# Tracing side-chain replacements in a minibinder against a DUF4384 protein

The target was a DUF4384 domain-containing protein from Bacteroidota: MMFRSTIILILLLSSFSGARSQTDSAKVYPNFRFSDGIYLTFDDFKNNRPVYTNFEIKYRNGSTYLYIMCADSSRDYDCEVKQPWGYCQNSNVFIHQGYGDNYFRLQVIGALIHYFVIEMQYYDPSFPDPFNPYSTSPNRRITNRELVMEWETGRRFEFCYKNFKVFLGENDPEMLQQLESSKKKRKMIYYFMLQYNSKHPVYIKQN

The starting design was a 78-residue minibinder: LSERVYREFAELYKEHFGVDLSERNGDVLPDPRLNFRQFAVEAARYVVENGLPQEAFERLVDELEEELERLEREAEEE

Predicted structure:
Amino acid sequence: MMFRSTIILILLLSSFSGARSQTDSAKVYPNFRFSDGIYLTFDDFKNNRPVYTNFEIKYRNGSTYLYIMCADSSRDYDCEVKQPWGYCQNSNVFIHQGYGDNYFRLQVIGALIHYFVIEMQYYDPSFPDPFNPYSTSPNRRITNRELVMEWETGRRFEFCYKNFKVFLGENDPEMLQQLESSKKKRKMIYYFMLQYNSKHPVYIKQN
Amino acid sequence: LSERVYREFAELYKEHFGVDLSERNGDVLPDPRLNFRQFAVEAARYVVENGLPQEAFERLVDELEEELERLEREAEEE
């Protein structure tokens, strides 16, 4: 009874008007605000330096298309920016992942960067529509993955208990021991991922 | 999960965390495991950023899981 009210009250009272670093660098975790724009490479992102800041986003059939104004020798025209590392809009960072025009919002940004890869494969199609003409299901497949990308290296791994143990064994053995002693290990990987980011801050130079 | 139960959970989630679950990949269908995992990330963020103990995360996740199950039962009885 009181626990539900406590959760809501705690959330409403949270204030992270955090003190900004007074130095030439700022902490990335938990709430660094990246600049809006298109980041062509991971290094562009790590330096908070989008290559294009005036851009337009178009959504079509679940795909994301990014456009900028281009100039050829004789005219201006809209150009699609293909295969960037990602983009930021309204302080939300989206990473380009895989083949095609798929972008996924980064949920957590720090020493470990976490995001969900949720793809609806809307192609029912190379497989037979004609076999089941009265089907109410459009034969979509949804794949659900969680990925972590390391700030230092850009290495990505699927975020699961098995892989996170390997990561912690290499990078924070003490935290691995804490994870392995936990009663609900699979759920605890989320807690320890964020503990890792808090314990191992990364920084952006603000020159 | 019925659409009603999912919508109620999404409203609670948005109210608590300021995140609209419907913004994930456009027409993503409700998936209880995905919704729970998204909540687990946000619950962990809240606990760690406010310096709360590990047990607070465990309790928060357990309480919300119980609430989701309760809403599912109520929707099925309709």
């Amino acid at each position: 009874m009181m626990f539900r009210s406590t959760i809501i009250l705690i959330l409403l009272l949270s204030s992270f008007s955090g003190a900004r670093s007074q130095t030439d660098s700022a902490k990335v975790y938990p709430n660094f605000r990246f600049s809006d724009g298109i980041y062509l490479t991971f290094d562009d992102f790590k330096n908070n330096r989008p290559v294009y800041t005036n851009f337009e986003i178009k959504y079509r059939n679940g795909s994301t298309y990014l456009y900028i104004m281009c100039a050829d020798s004789s005219r201006d025209y809209d150009c699609e920016v293909k295969q960037p590392w990602g983009y930021c809009q309204n302080s939300n960072v989206f990473i380009h992942q895989g083949y095609g025009d798929n972008y996924f919002r980064l949920q957590v940004i720090g020493a470990l960067i976490h995001y969900f890869v949720i793809e609806m494969q809307y192609y029912d199609p190379s497989f037979p529509d004609p076999f089941n003409p009265y089907s109410t299901s459009p034969n979509r497949r949804i794949t659900n993955r969680e990925l972590v990308m390391e700030w230092e290296t850009g290495r990505r791994f699927e975020f699961c208990y098995k892989n996170f143990k390997v990561f912690l064994g290499e990078n924070d053995p003490e935290m691995l021991q804490q994870l392995e002693s936990s009663k609900k290990k699979r759920k605890m990987i989320y807690y320890f991922m964020l503990q890792y980011n808090s314990k191992h801050p990364v920084y952006i130079k603000q020159n | 999960l019925s659409e009603r139960v999912y919508r109620e959970f999404a409203e609670l989630y948005k109210e608590h965390f300021g995140v609209d679950l419907s913004e994930r990949n456009g027409d993503v269908l409700p998936d209880p495991r995905l919704n729970f995992r998204q909540f687990a990330v946000e619950a962990a963020r809240y606990v760690v950023e406010n310096g709360l103990p590990q047990e607070a995360f465990e309790r928060l996740v357990d309480e919300l899981e119980e609430e989701l199950e309760r809403l599912e039962r109520e929707a099925e009885e309709e």

All structures and binding changes described here were predicted by computation, not observed in experiments.

The site combined a target helix bearing K187, M188, Y190, Y191 and L194 with a neighbouring surface formed by strand residues F116 and E146 and loop residue I118. The binder's second helix spanned both regions, and the loop before it reached I118. Its third helix lay against M188 and Y191 and formed salt bridges with target K184 and K187.

## Round 1: N35V, Q54P and R59E

With N35V, Q54P and R59E, predicted binding held steady. In the third helix, proline gave up Q54's hydrogen bond to target S182 and its contact with M188, but stayed against Y191. Binder positions 35 and 59 had no lasting partners before or after. The starting design remained the running best.

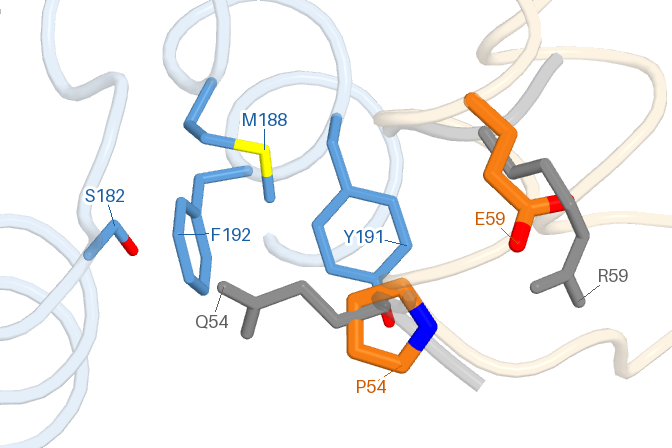
Q54P and R59E near target S182, M188 and Y191, with old side chains in gray, new ones in orange and target residues in blue. Dashes in these pictures mark polar contacts in a single prediction; some don't hold up in repeat predictions, and the text doesn't count them.

## Round 2: F57E

Applied to the running best, F57E strongly disfavored binding in the model and was dropped. The third-helix phenylalanine had rested on target M188 and Y191, whereas the variant could not be placed reliably. Putting a carboxylate against that largely nonpolar surface probably cost both packing and hydration.

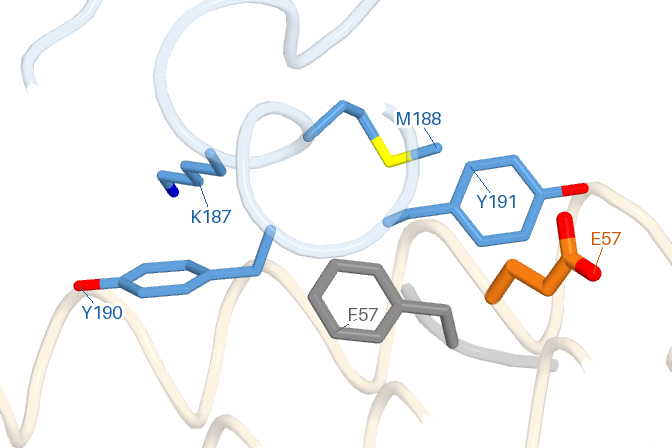
F57E beside target K187, M188, Y190 and Y191.

## Round 3: L29M, F36W and E63D

Together, L29M, F36W and E63D had no appreciable effect on computed binding and were not kept. The loop methionine reached target I118, tryptophan leaned on K187 as phenylalanine had, and binder position 63 remained unengaged. The added nonpolar contact brought no net benefit.

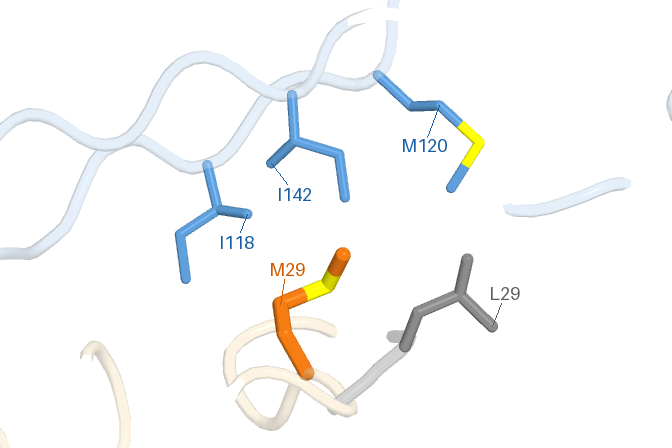
L29M near target I118, M120 and I142, with the old binder superimposed on the new pose.

## Round 4: F17H, A44L and R70W

Once F17H, A44L and R70W were introduced, binding was expected to fall far below the running best, and the set was discarded. No credible complex emerged. Only A44 had engaged the target, tucked against Y190 and L194, so leucine may have been too bulky there. The other replacements could also have disturbed the binder's fold.

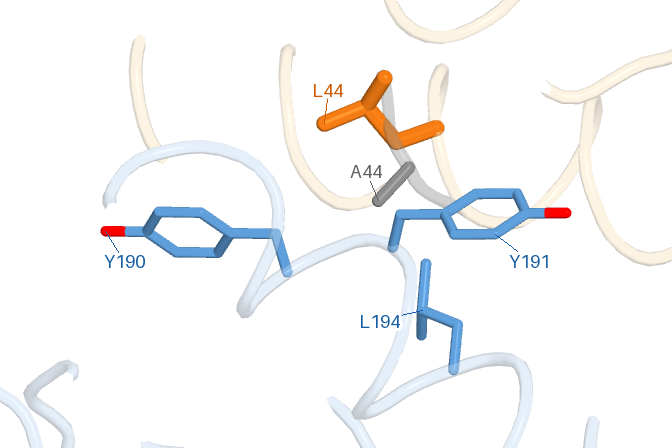
A44L beside target Y190, Y191 and L194.

## Round 5: L29M

Versus the running best, L29M alone was predicted to bind about equally well and was not adopted. This time the methionine only grazed target I118, suggesting that the flexible side chain had no firm seat there.

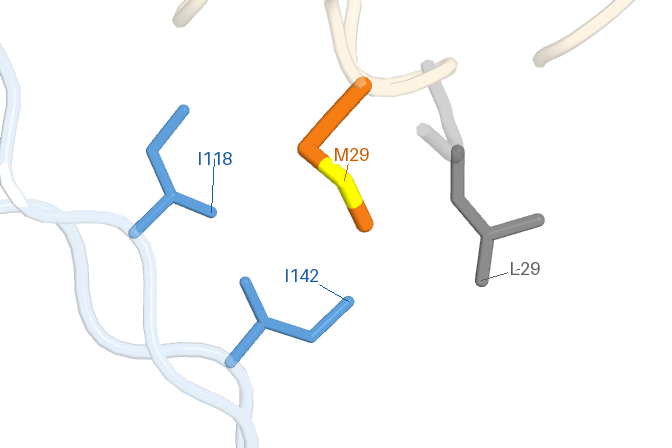
L29M near target I118 and I142, with the old binder overlaid on the new pose.

## Round 6: R24H, L34Y and E42N

With R24H, L34Y and E42N, modelled binding stayed level, leaving the running best unchanged. Histidine eased the meeting of positive charges between the binder loop and target R105. Tyrosine kept leucine's contacts with F116 and I118 and extended to N144, while asparagine lost a glancing contact with Q107. These effects were either small or offsetting.

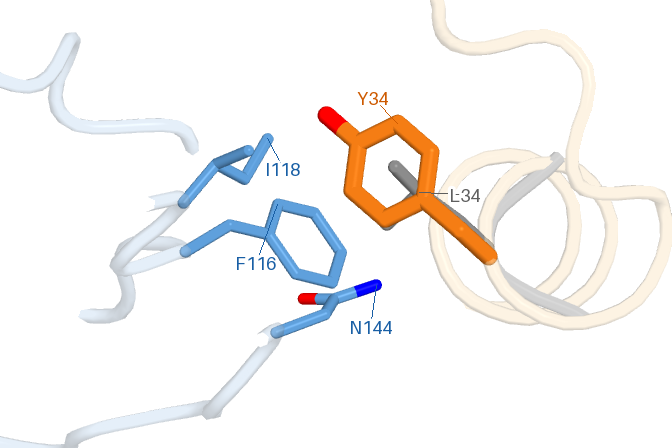
L34Y beside target F116, I118 and N144.

## Round 7: L52V, E65S and R70Y

Applied to the running best, L52V, E65S and R70Y heavily disfavored predicted binding and were rejected. The variant had no dependable placement. Serine could not reproduce E65's salt bridge to target K187, a plausible cause, although binder positions 52 and 70 might have mattered despite lacking steady target contacts.

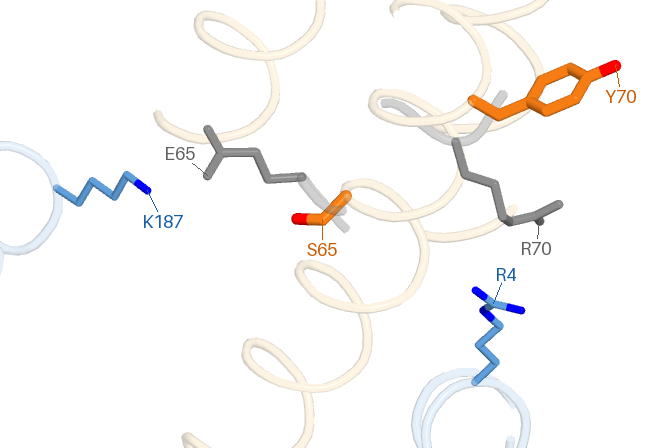
E65S and R70Y with target R4 and K187, the variant superimposed on the earlier design's pose.

## Round 8: E49M

E49M weakened computed binding and was set aside. Both side chains lay against target P30 from the end of the second helix, so the contacts did not explain the preference for glutamate.

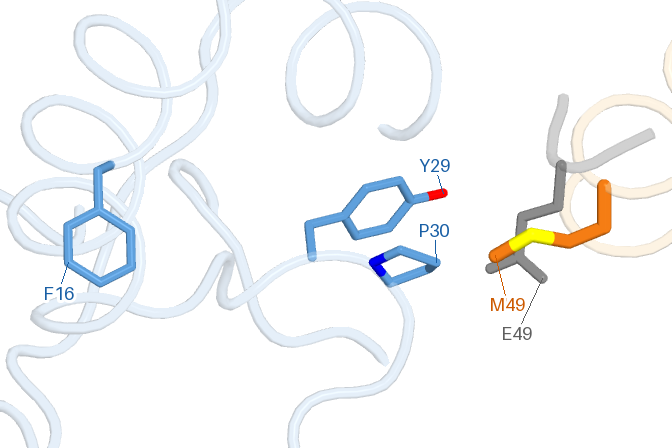
E49M near target F16, Y29 and P30.

## Round 9: E63F

With E63F in place, binding was expected to stay level with the running best, which was retained. The new third-helix ring found no steady target partner. Elsewhere, binder L34 slipped off target F116 without an evident penalty.

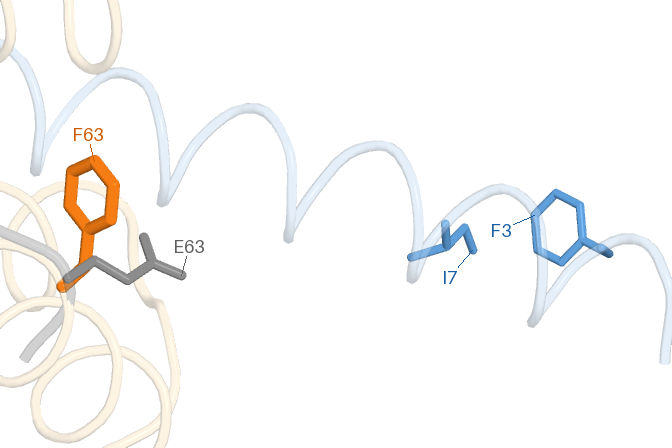
E63F with target F3 and I7.

## Round 10: E67D

Versus the running best, E67D was modelled as an equally good binder and was not kept. It shortened a third-helix side chain while preserving its charge, and neither acid consistently touched the target.

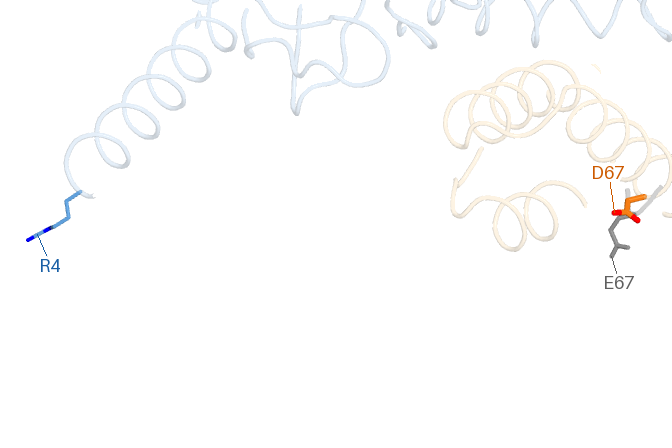
E67D with target R4.

## Round 11: V28S, D62N and E67D

With V28S, D62N and E67D, predicted binding was essentially unchanged, and the starting design still stood. Serine lost the loop valine's contact with target I118, while binder position 67 stayed free. Asparagine exchanged the salt bridge to target K184 for a hydrogen bond and packing, suggesting that a neutral polar partner could serve this lysine.

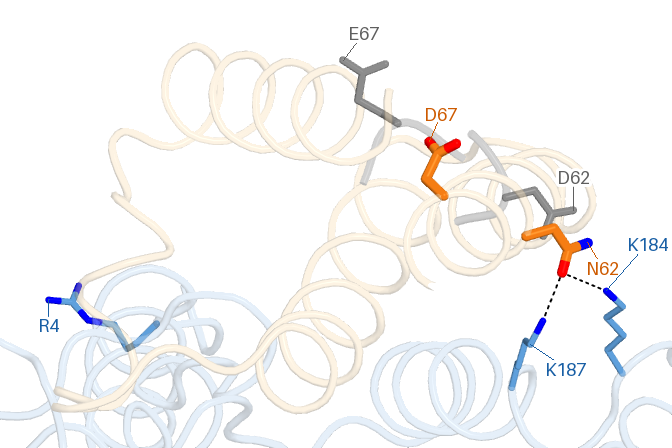
D62N and E67D with target R4, K184 and K187.

## Round 12: E58D

Applied to the running best, E58D strongly favored binding in the model and was carried forward. The shorter third-helix acid only brushed target M188, where glutamate had nestled, and binder Q54 lost its hydrogen bond to S182. Meanwhile, in the binder loop, L29 gained contact with target F116 and P30 with target I118. The benefit may have come from this reseating rather than from anything aspartate touched.

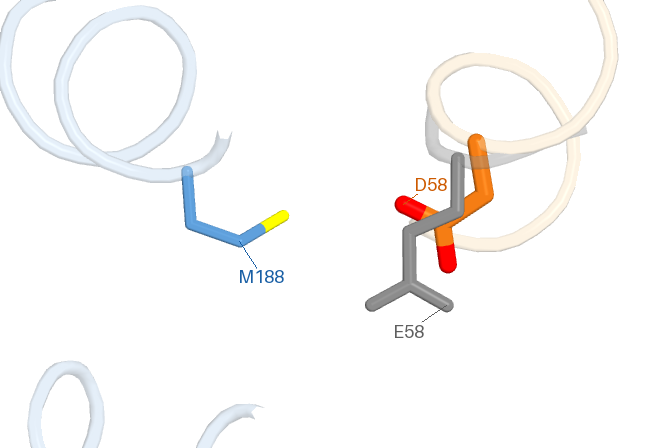
E58D beside target M188.

## Round 13: L29F

L29F greatly weakened predicted binding relative to the E58D design and was dropped. Leucine had bridged target F116 and I118, but phenylalanine held only I118. Binder P30 also left I118, and Q54 regained its bond to target S182. The rigid ring apparently did not fit the loop's new arrangement.

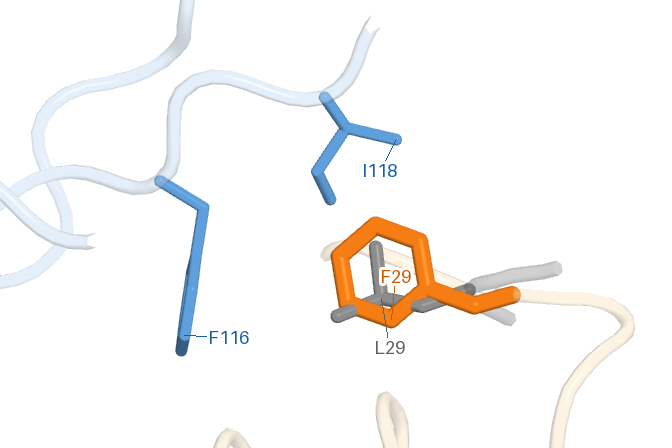
L29F beside target F116 and I118.

## Round 14: L29D, R37D and Q38Y

Once L29D, R37D and Q38Y were combined, binding was expected to decrease sharply, so the E58D design stayed. Binder D29 lost leucine's nonpolar packing, and D37 put a negative charge near target E146, where arginine had formed a salt bridge. Position 37 also lost target Y190, and binder L34 lost F116. Y38 kept F116 and added Q107. Both aspartates were chemically plausible culprits, but neither was tested alone.

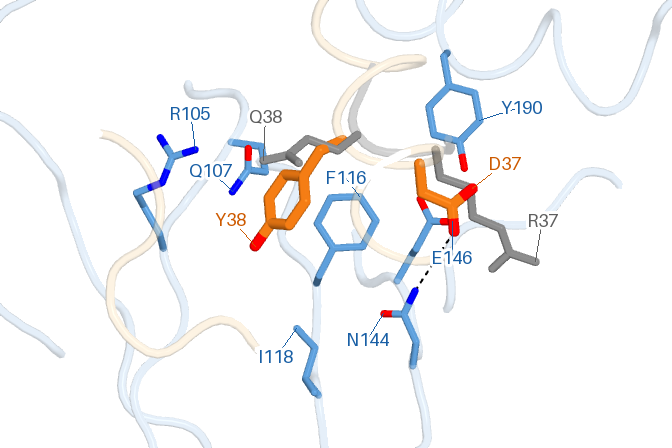
R37D and Q38Y among target Q107, F116, E146 and Y190.

## Round 15: E3R, Q54P and D58E

Versus the running best, the E3R, Q54P and D58E variant was predicted to be the stronger binder, and it took over. The restored glutamate settled back against target M188, proline kept Y191 while leaving M188, and binder F57 gained Y190. R3, in the first helix, had no steady target contact.

Proline can suit the start of a helix and may have helped position the third one. However, Q54P had brought no gain with different companions in round 1, so no single replacement could take the credit. Aspartate at position 58 was evidently dispensable in this background.

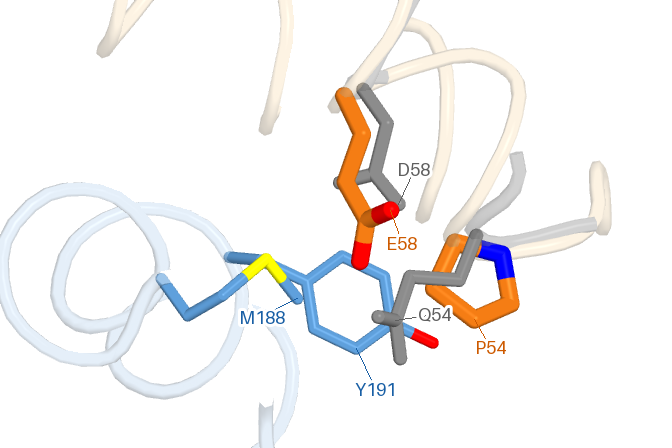
Q54P and D58E beside target M188 and Y191.

## Round 16: Q38Y, V48S and F57V

With Q38Y, V48S and F57V, computed binding weakened greatly, and the round 15 design was retained. Serine merely skimmed target Y191, L194 and Q195, where valine had fitted closely. Binder V57 kept M188 and Y191 but fell short of K187 and Y190, while Y38 again added Q107. Binder R37 also lost target Y190, and E49 lost target P30. Thinner nonpolar coverage of the target helix was a likely cause.

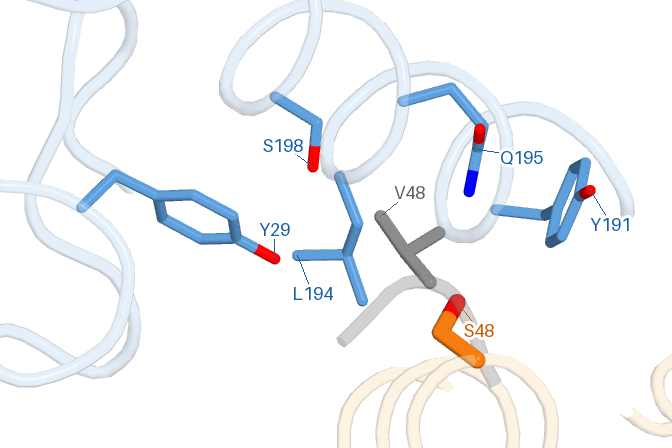
V48S near target Y191, L194 and Q195.

## Round 17: E58P

Applied to the running best, E58P strongly disfavored modelled binding and was rejected. Proline still met target M188, but binder L29 lost F116, and L34 lost both F116 and I118. Further into the helix than position 54, proline probably disrupted backbone hydrogen bonding and shifted the binder.

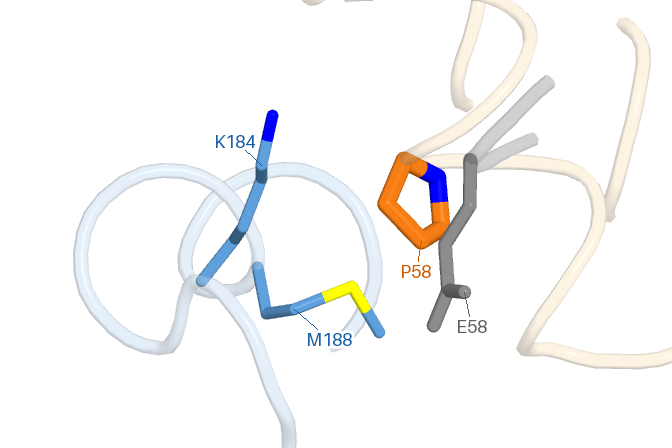
E58P beside target K184 and M188.

## Round 18: R45Y, V48N and D62K

R45Y, V48N and D62K severely weakened predicted binding and were not kept. Tyrosine traded arginine's hydrogen bond to the target Q107 backbone for contacts with Y29, V108 and L194. Asparagine hydrogen-bonded to Q195 but surrendered valine's packing, and lysine abolished the salt bridge to K184. Elsewhere, binder D27 lost its salt bridge to target R105, L29 left F116 and F57 left K187. The new contacts apparently could not repay these combined losses.

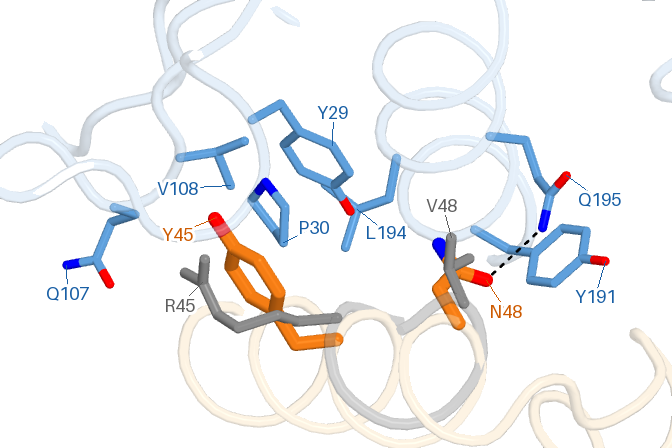
R45Y and V48N among target Y29, Q107, V108, L194 and Q195.

## The final design

The overall best was the round 15 design: LSRRVYREFAELYKEHFGVDLSERNGDVLPDPRLNFRQFAVEAARYVVENGLPPEAFERLVDELEEELERLEREAEEE

It differed from the start only by E3R and Q54P, since position 58 had returned to glutamate. Its interface was modelled with confidence, and its predicted binding was far better than the starting design's.

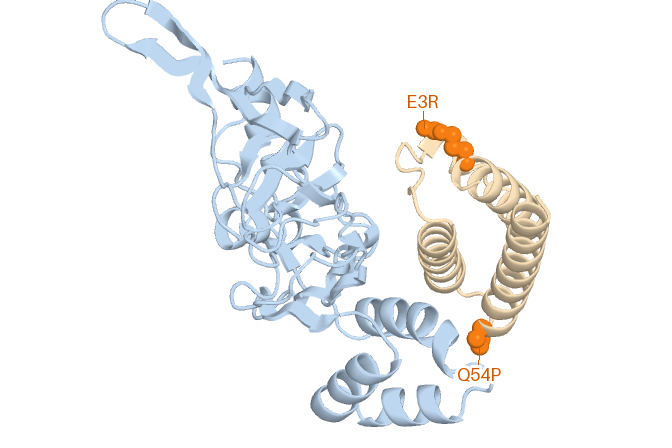
The final complex, with the target in pale blue, the binder in pale orange and side chains that differ from the start as orange spheres.

## What this target wants from a binder

The predictions favored close nonpolar coverage of the target helix, with an aromatic ring at binder position 57 and, judging from combined replacements, a small residue at 44 and a compact hydrophobe at 48. Against target F116 and I118, they favored leucine at 29, supported by binder P30 and L34. Methionine at 29 and tyrosine at 34 were tolerated in the starting background.

Around that core, the favored design paired binder R37 with target E146, E65 with K187, D27 with R105 and R45 with the Q107 backbone. An acid or a neutral amide at 62 appeared to suit target K184, and glutamate was preferred to methionine at 49. Arginine at 3 and proline at 54 were favored together, with their separate contributions unresolved.

The clearest things to avoid, according to the predictions, were glutamate at 57, phenylalanine at 29 and proline at 58. Combined replacements also argued against bulk at 44, polar residues at 48, serine at 65, an acid at 29, and like charges facing target E146 or K184.